User: Here is the target, a Mor transcription activator domain-containing protein from Alphaproteobacteria: MSEQLSHDLIALLGDGAFIALVEAFGGTRVYIPVTPDADHEIAAAIGTDMAHRLGQRYAPAVLRIPLARAFRARHYRAKGLSNAQIARALGITESGVDKLFARMDDKPVKGSAQLSLDI

Here is the starting nanobody: ELQLVESGGGLVQAGGSLTVSCAASGRTISTYSMGWSRQAPGKERELVAGIAWSDYTNYADTVKGRFTISRDNAKNTLYLQMNSLKPEDTAMYYCAARPIGTPFRGAAYWGQGTQVTVSG

Where do they meet?

Reply: At a largely helical site. With each chain numbered sequentially, the binder's CDR2 loop lies against target G16, A17, A20, E23 and I46 and reaches toward target Y76, L81 and A89. CDR3 meets target F25, T28, E41 and A89. All structures and outcomes here are computed predictions, not laboratory measurements.

User: Identify the impact of W53L+F104A+A107P on binding strength. Of these binder residues, only W53 has steady contacts, with target E23, Y76, L81 and A89.

Reply: Predicted binding strength increases, making this variant the current lead. L53 keeps a backbone hydrogen bond to target E23 and rests against Y76, while binder S30 and T31 now reach target Q85. The smaller leucine may let CDR1 approach, though the three changes cannot be separated.

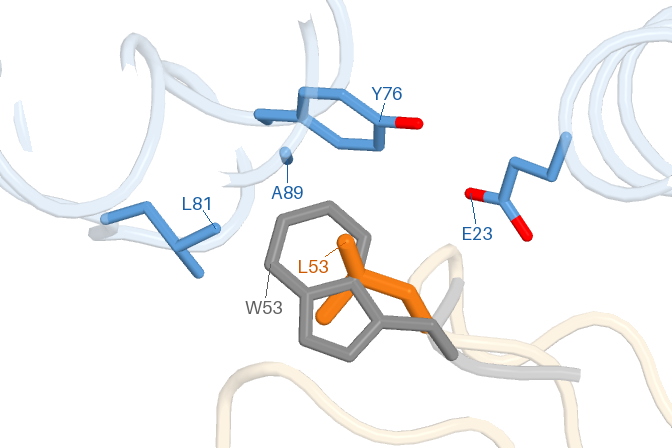
W53L beside target E23, Y76, L81 and A89, with the old side chain gray, the new one orange and target residues blue. Dashes in these pictures mark polar contacts in a single prediction; some don't hold up in repeat predictions, and the text doesn't count them.

User: Does T31E+N58H enhance affinity over the current lead? T31 touches target Q85, and N58 lies against target I46 and G47.

Reply: Yes, predicted affinity is enhanced, and both changes carry forward. H58 keeps those contacts and hydrogen-bonds to the backbone of target A44, while E31 has no steady partner. The added bond is a plausible contributor.

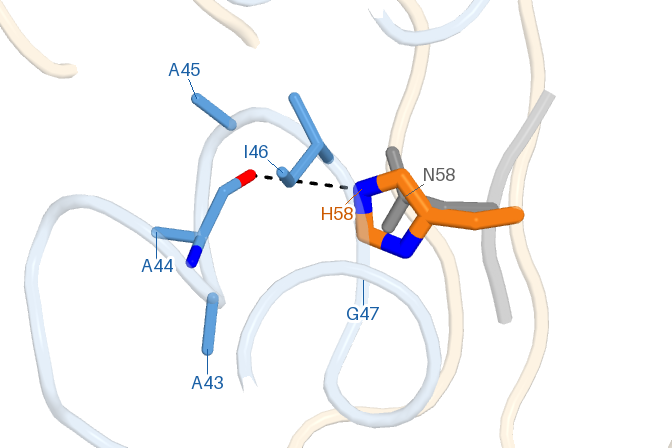
N58H beside target A44, A45, I46 and G47.

User: What's the likely effect of D55G? D55 rests against target K79.

Reply: Likely no real change, so the lead keeps D55. Glycine gives up the contact, which seems to matter little at this stage.

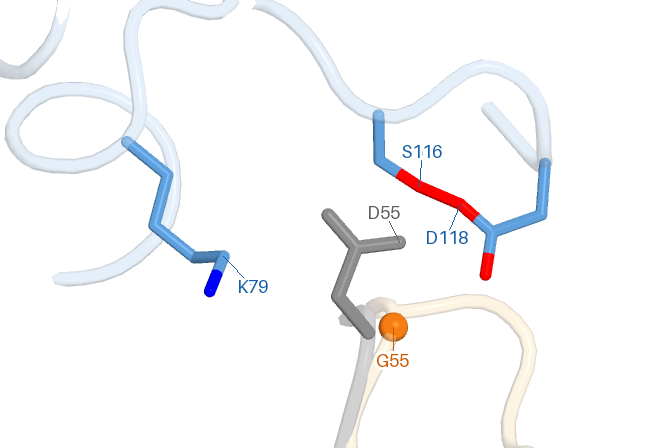
D55G beside target K79, S116 and D118.

User: Does S54A+I100V weaken or strengthen the grip? S54 touches target H75 and makes a backbone hydrogen bond to target E23, which binder I100 also contacts.

Reply: It strengthens the modelled grip and becomes the lead. A54 only grazes the target, but V100 meets target E23 and A89. Binder E31, D61 and R105 gain contacts, while L53 and D55 lose some. The two smaller side chains may let the interface settle differently.

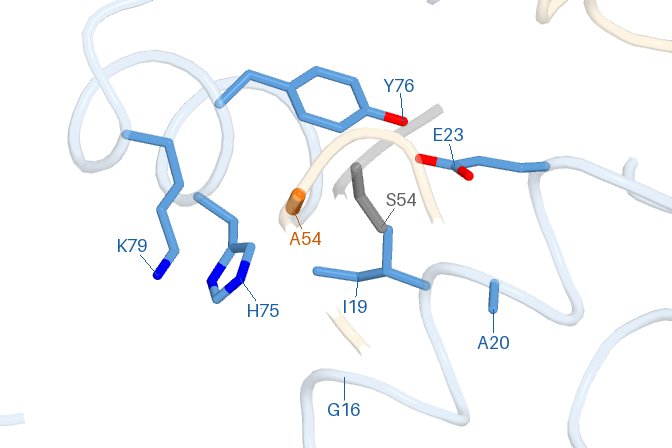
S54A amid target I19, E23, H75 and K79.

User: Briefly, what is the expected effect of Y32F? Y32, in CDR1, has no steady target contact.

Reply: Essentially no effect is expected, and the lead stays. F32 has no partner either, so the hydroxyl appears dispensable, although binder R105 slips off target A24.

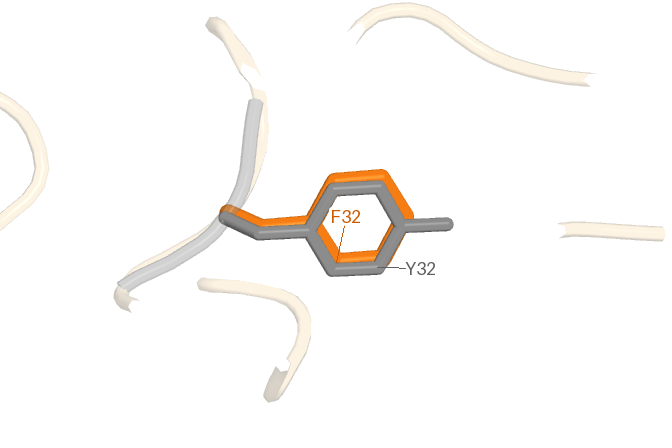
Y32F, with no target residue near enough to draw.

User: Identify the impact of P99D, at a CDR3 position without a lasting target contact.

Reply: Computed binding strength increases, and D99 joins the lead. It also stays off the target, while binder D55 regains target K79 and binder R105 loses target A24. The contacts don't clearly explain the gain.

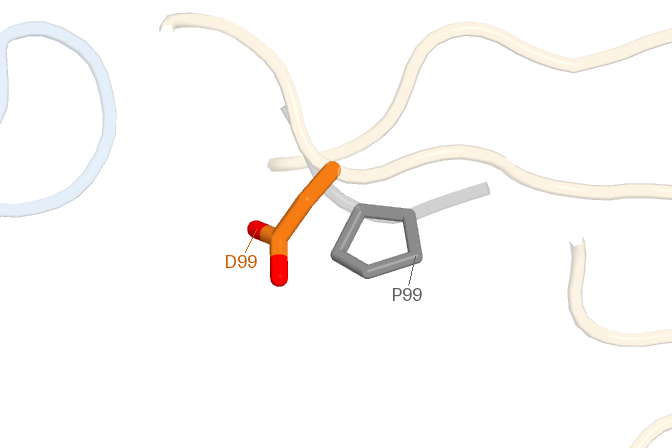
P99D, with no target residue close enough to show.

User: Does L53W+A104F enhance affinity? L53 contacts target E23 and Y76, and A104 brushes target A24.

Reply: No, predicted affinity is greatly diminished. W53 spreads over target E23, Y76, L81 and A89 but lacks the backbone hydrogen bond, and F104 finds no partner. Contacts with target Q85 and K79 disappear, suggesting that the added bulk holds neighboring residues away.

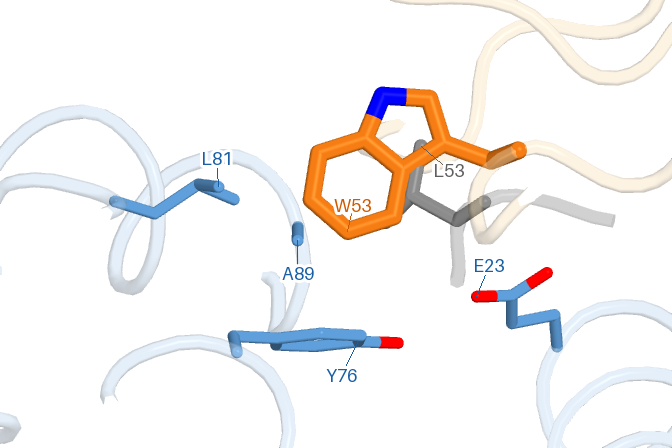
L53W beside target E23, Y76, L81 and A89.

User: What's the likely effect of R27A+L53K+D55N? R27 sits near the similarly charged target R88, L53 contacts target E23 and Y76, and D55 forms a salt bridge with target K79.

Reply: Likely a large loss in binding. The binder shifts, K53 only skims target E23, and A27 and N55 have no steady partners. CDR1 also loses target Q85 and R88. Any relief of repulsion is probably outweighed by the lost packing and salt bridges.

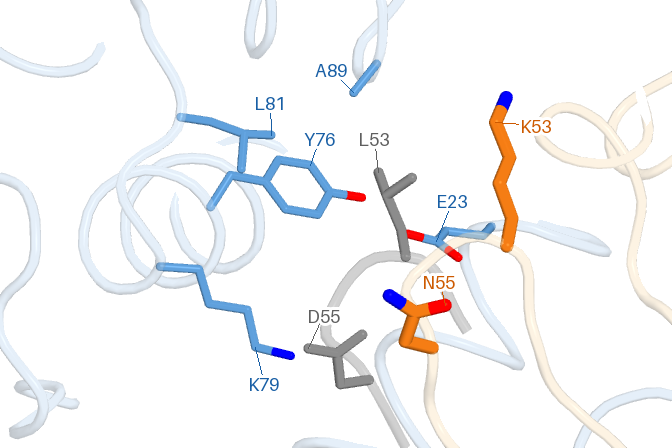
L53K and D55N near target E23, Y76 and K79.

User: Does E31W weaken or strengthen the grip? E31 touches target Q85 and forms a salt bridge with target R88.

Reply: It weakens the predicted grip. W31 lies against target A84, Q85 and R88 but cannot replace the charge pair. Binder D55 also loses target K79, and binder E44 nears the similarly charged target D39. Charge seems more useful here than surface coverage.

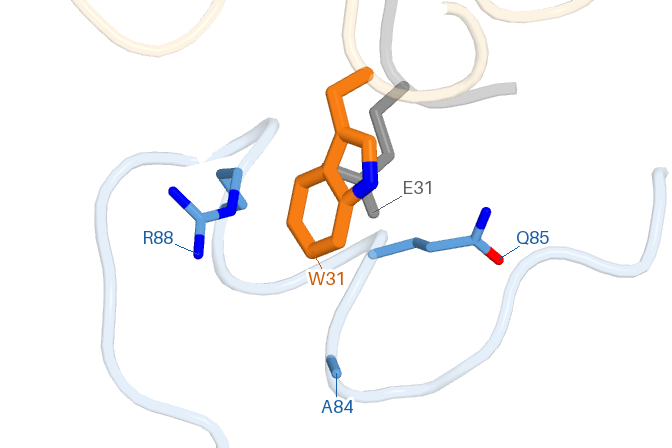
E31W beside target A84, Q85 and R88.

User: What is the expected effect of L53R+Y56R+A104W? L53 contacts target E23 and Y76, Y56 covers target G16, A17, A20 and I46, and A104 grazes target A24.

Reply: It is expected to diminish binding severely. No reliable bound arrangement emerges, so new contacts cannot be read. Placing two charges at largely nonpolar patches is a possible cause.

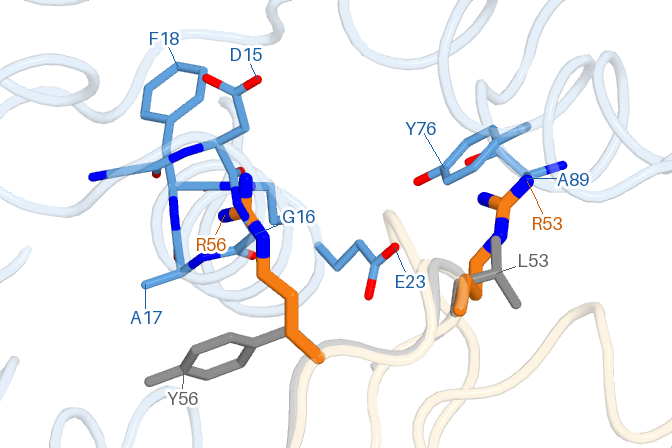
Y56R and L53R, laid onto the earlier design's pose, near target G16, A17, E23 and Y76.

User: Identify the impact of T28S+Y32F+P103G. Binder T28 brushes target Q85, Y32 has no steady partner, and P103 skims target G26.

Reply: Predicted binding strength increases, and all three changes enter the lead. S28 still brushes target Q85, F32 stays clear, and G103 lightly meets target E23 and A24. These contacts explain little, though glycine's flexibility might help CDR3 lie closer.

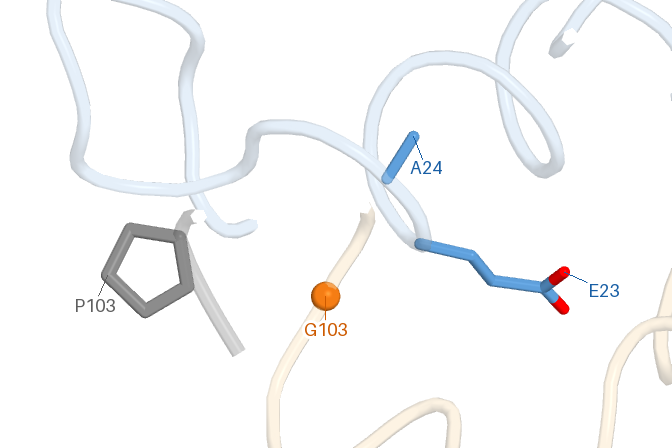
P103G near target E23 and A24, with the old binder laid onto the new pose.

User: Does A104L+R105Q enhance affinity? A104 now sits against target A24 and F25, bonding backbone to backbone with the former. R105 touches target F25, hydrogen-bonds to the backbone of target R29 and pairs with target E41.

Reply: No, computed affinity is diminished. L104 makes only glancing contacts and Q105 has no steady ones. A new backbone bond between binder G101 and target E23 apparently cannot offset the lost salt bridge and hydrogen bonds.

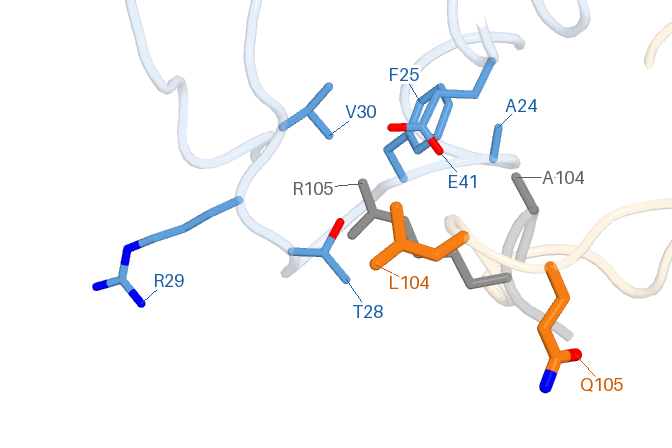
R105Q and A104L near target A24, F25, R29 and E41.

User: What's the likely effect of Y56V+V100K+R105K? Y56 covers the patch around target A20 and I46, V100 touches target E23 and A89, and R105 engages target F25, R29 and E41.

Reply: Likely a large loss. The binder repositions, with V56 against target I19, K100 unpartnered and K105 keeping only the salt bridge to target E41. CDR1 loses target Q85 and R88. Removing several packing contacts together probably unseats the loops.

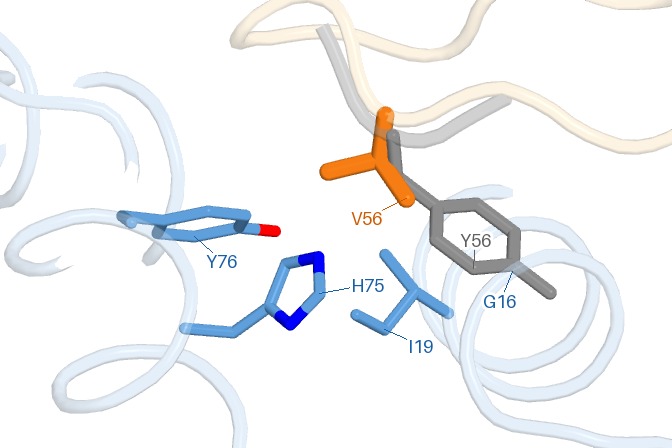
Y56V near target G16, I19, H75 and Y76, with the old binder laid onto the new pose.

User: Does A52V+G103Y weaken or strengthen the grip? A52 rests on target A20, and G103 grazes target E23 and A24.

Reply: It weakens the modelled grip. V52 keeps its contact, and Y103 reaches target G26, L67, R72 and L90, hydrogen-bonding to the last two. However, binder A104 loses target F25, so the extra bulk may cost more in fit than it adds in contact.

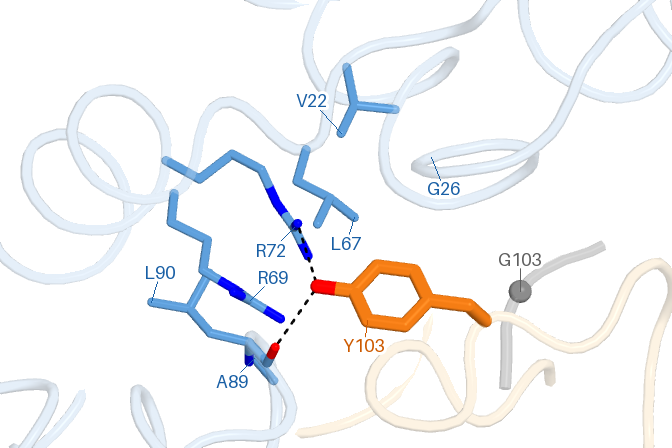
G103Y among target G26, L67, R72 and L90.

User: What is the expected effect of S28E+Y56H+A104D? S28 brushes target Q85, Y56 covers its patch and bonds to the backbone of target I46, and A104 holds target A24 and F25.

Reply: It is expected to diminish binding. E28 gains a hydrogen bond to target Q85 and H56 preserves tyrosine's contacts, but D104 disengages. A charge beside nonpolar target residues is a likely problem, though that change is not isolated.

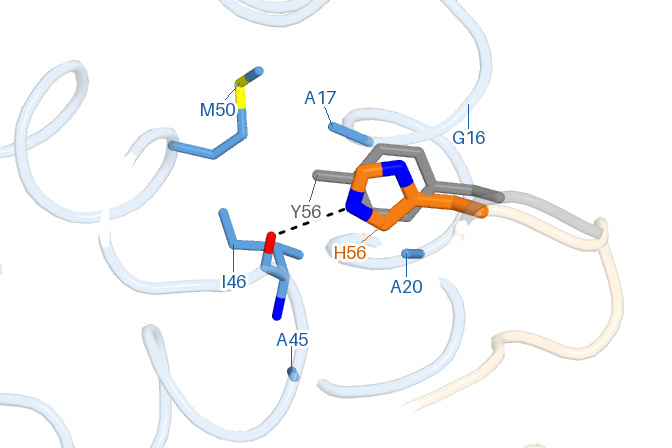
Y56H beside target G16, A17, A20 and I46.

User: Identify the impact of S30W+E31D+L53W. S30 hydrogen-bonds to target Q85, E31 pairs with target R88, and L53 contacts target E23, Y76 and L81.

Reply: Predicted binding strength decreases sharply. W30 meets target L81 and Q85, D31 keeps the salt bridge, and W53 packs more widely but loses the backbone bond. Binder D55 loses its bridge to target K79, and binder R105 leaves target F25. The two large rings may crowd this region.

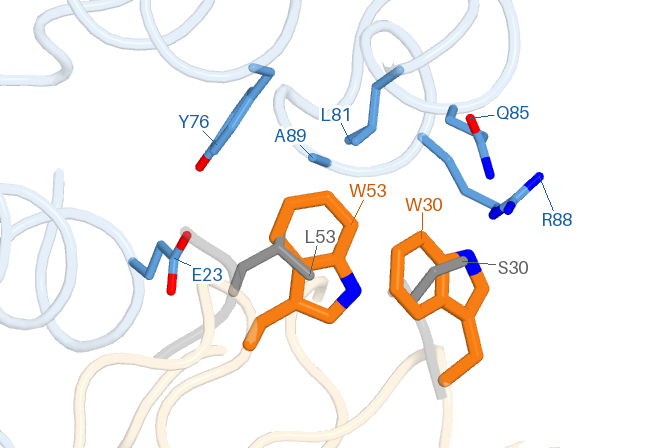
L53W and S30W near target E23, Y76, L81 and Q85.

User: Does L53R alone enhance affinity? L53 lies against target Y76 and L81, with its backbone bonded to target E23.

Reply: No, predicted affinity is greatly diminished. R53 touches only target E23, without the hydrogen bond, and binder R105 loses its bond to target R29. Despite the nearby acid, this spot appears to need a nonpolar side chain.

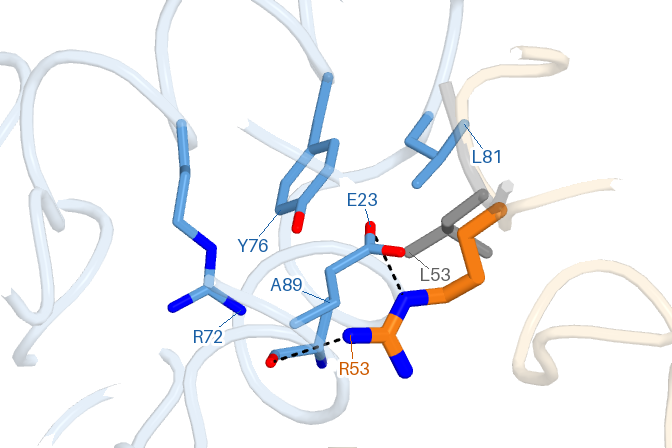
L53R beside target E23, R72, Y76 and L81.

User: What's the likely effect of G101Y+G103F? G101 skims target R88 and A89, and G103 skims target E23 and A24.

Reply: Likely a loss in binding. Y101 only brushes target R88 through G91, and F103 target G26 and L67, while binder A104 loses target F25. The rings may disturb a loop shape that glycine permits.

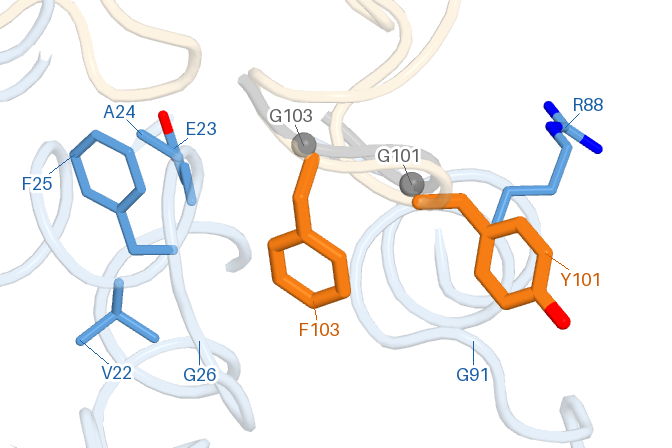
G103F and G101Y near target E23, A24, G26 and R88.

User: Does D55N+G103A+A104W weaken or strengthen the grip? D55 pairs with target K79, G103 grazes target E23 and A24, and A104 holds target A24 and F25.

Reply: It weakens the predicted grip. N55 and W104 have no steady partners, and A103 just reaches target G26 and T28. The lost salt bridge and the lost backbone bond at binder position 104 may both contribute.

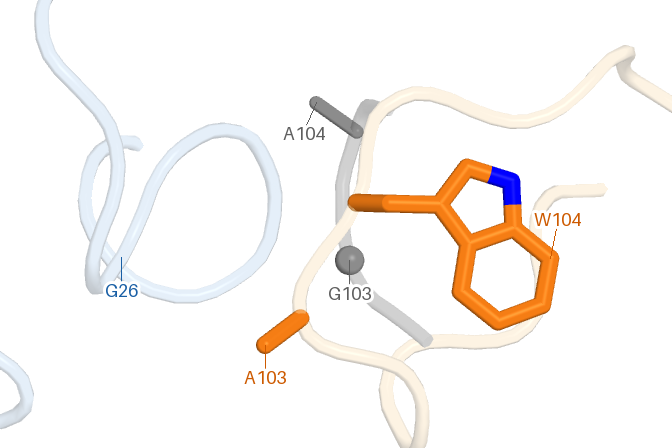
A104W and G103A near target G26, with the old binder laid onto the new pose.

User: Which design is best overall?

Reply: The current lead, carrying T28S+T31E+Y32F+W53L+S54A+N58H+P99D+I100V+P103G+F104A+A107P. It is predicted to bind far better than the start, with a confidently modelled interface.

Its sequence is: ELQLVESGGGLVQAGGSLTVSCAASGRSISEFSMGWSRQAPGKERELVAGIALADYTHYADTVKGRFTISRDNAKNTLYLQMNSLKPEDTAMYYCAARDVGTGARGPAYWGQGTQVTVSG

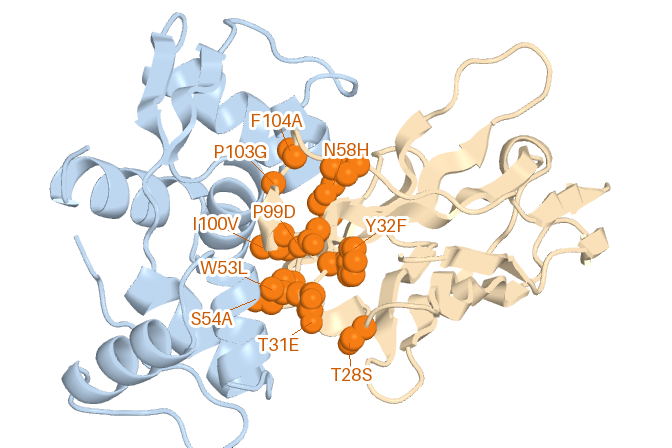
The final complex, with the target pale blue, the binder pale orange and side chains that differ from the start as orange spheres.

User: What does this target want from a binder?

Reply: In CDR2, the predictions favor medium-sized, nonpolar L53 against target Y76 and L81, aromatic Y56 over target A20 and I46, and H58 hydrogen-bonding to the target backbone around A44. In CDR3, they favor compact V100, G103 and A104 along target E23 to F25. Polar partners complete the interface: binder S30 with target Q85, acidic E31 with target R88, and basic R105 with target E41. Binder D55 pairs with target K79, though its importance is less certain.

The predictions disfavor arginine at binder position 53 and tryptophan at 31 most directly. Combined changes also argue against tryptophan or lysine at 53, losing the ring at 56, aromatics at 103, and bulk or charge at 104. A larger side chain that gains contacts of its own often costs its neighbors theirs.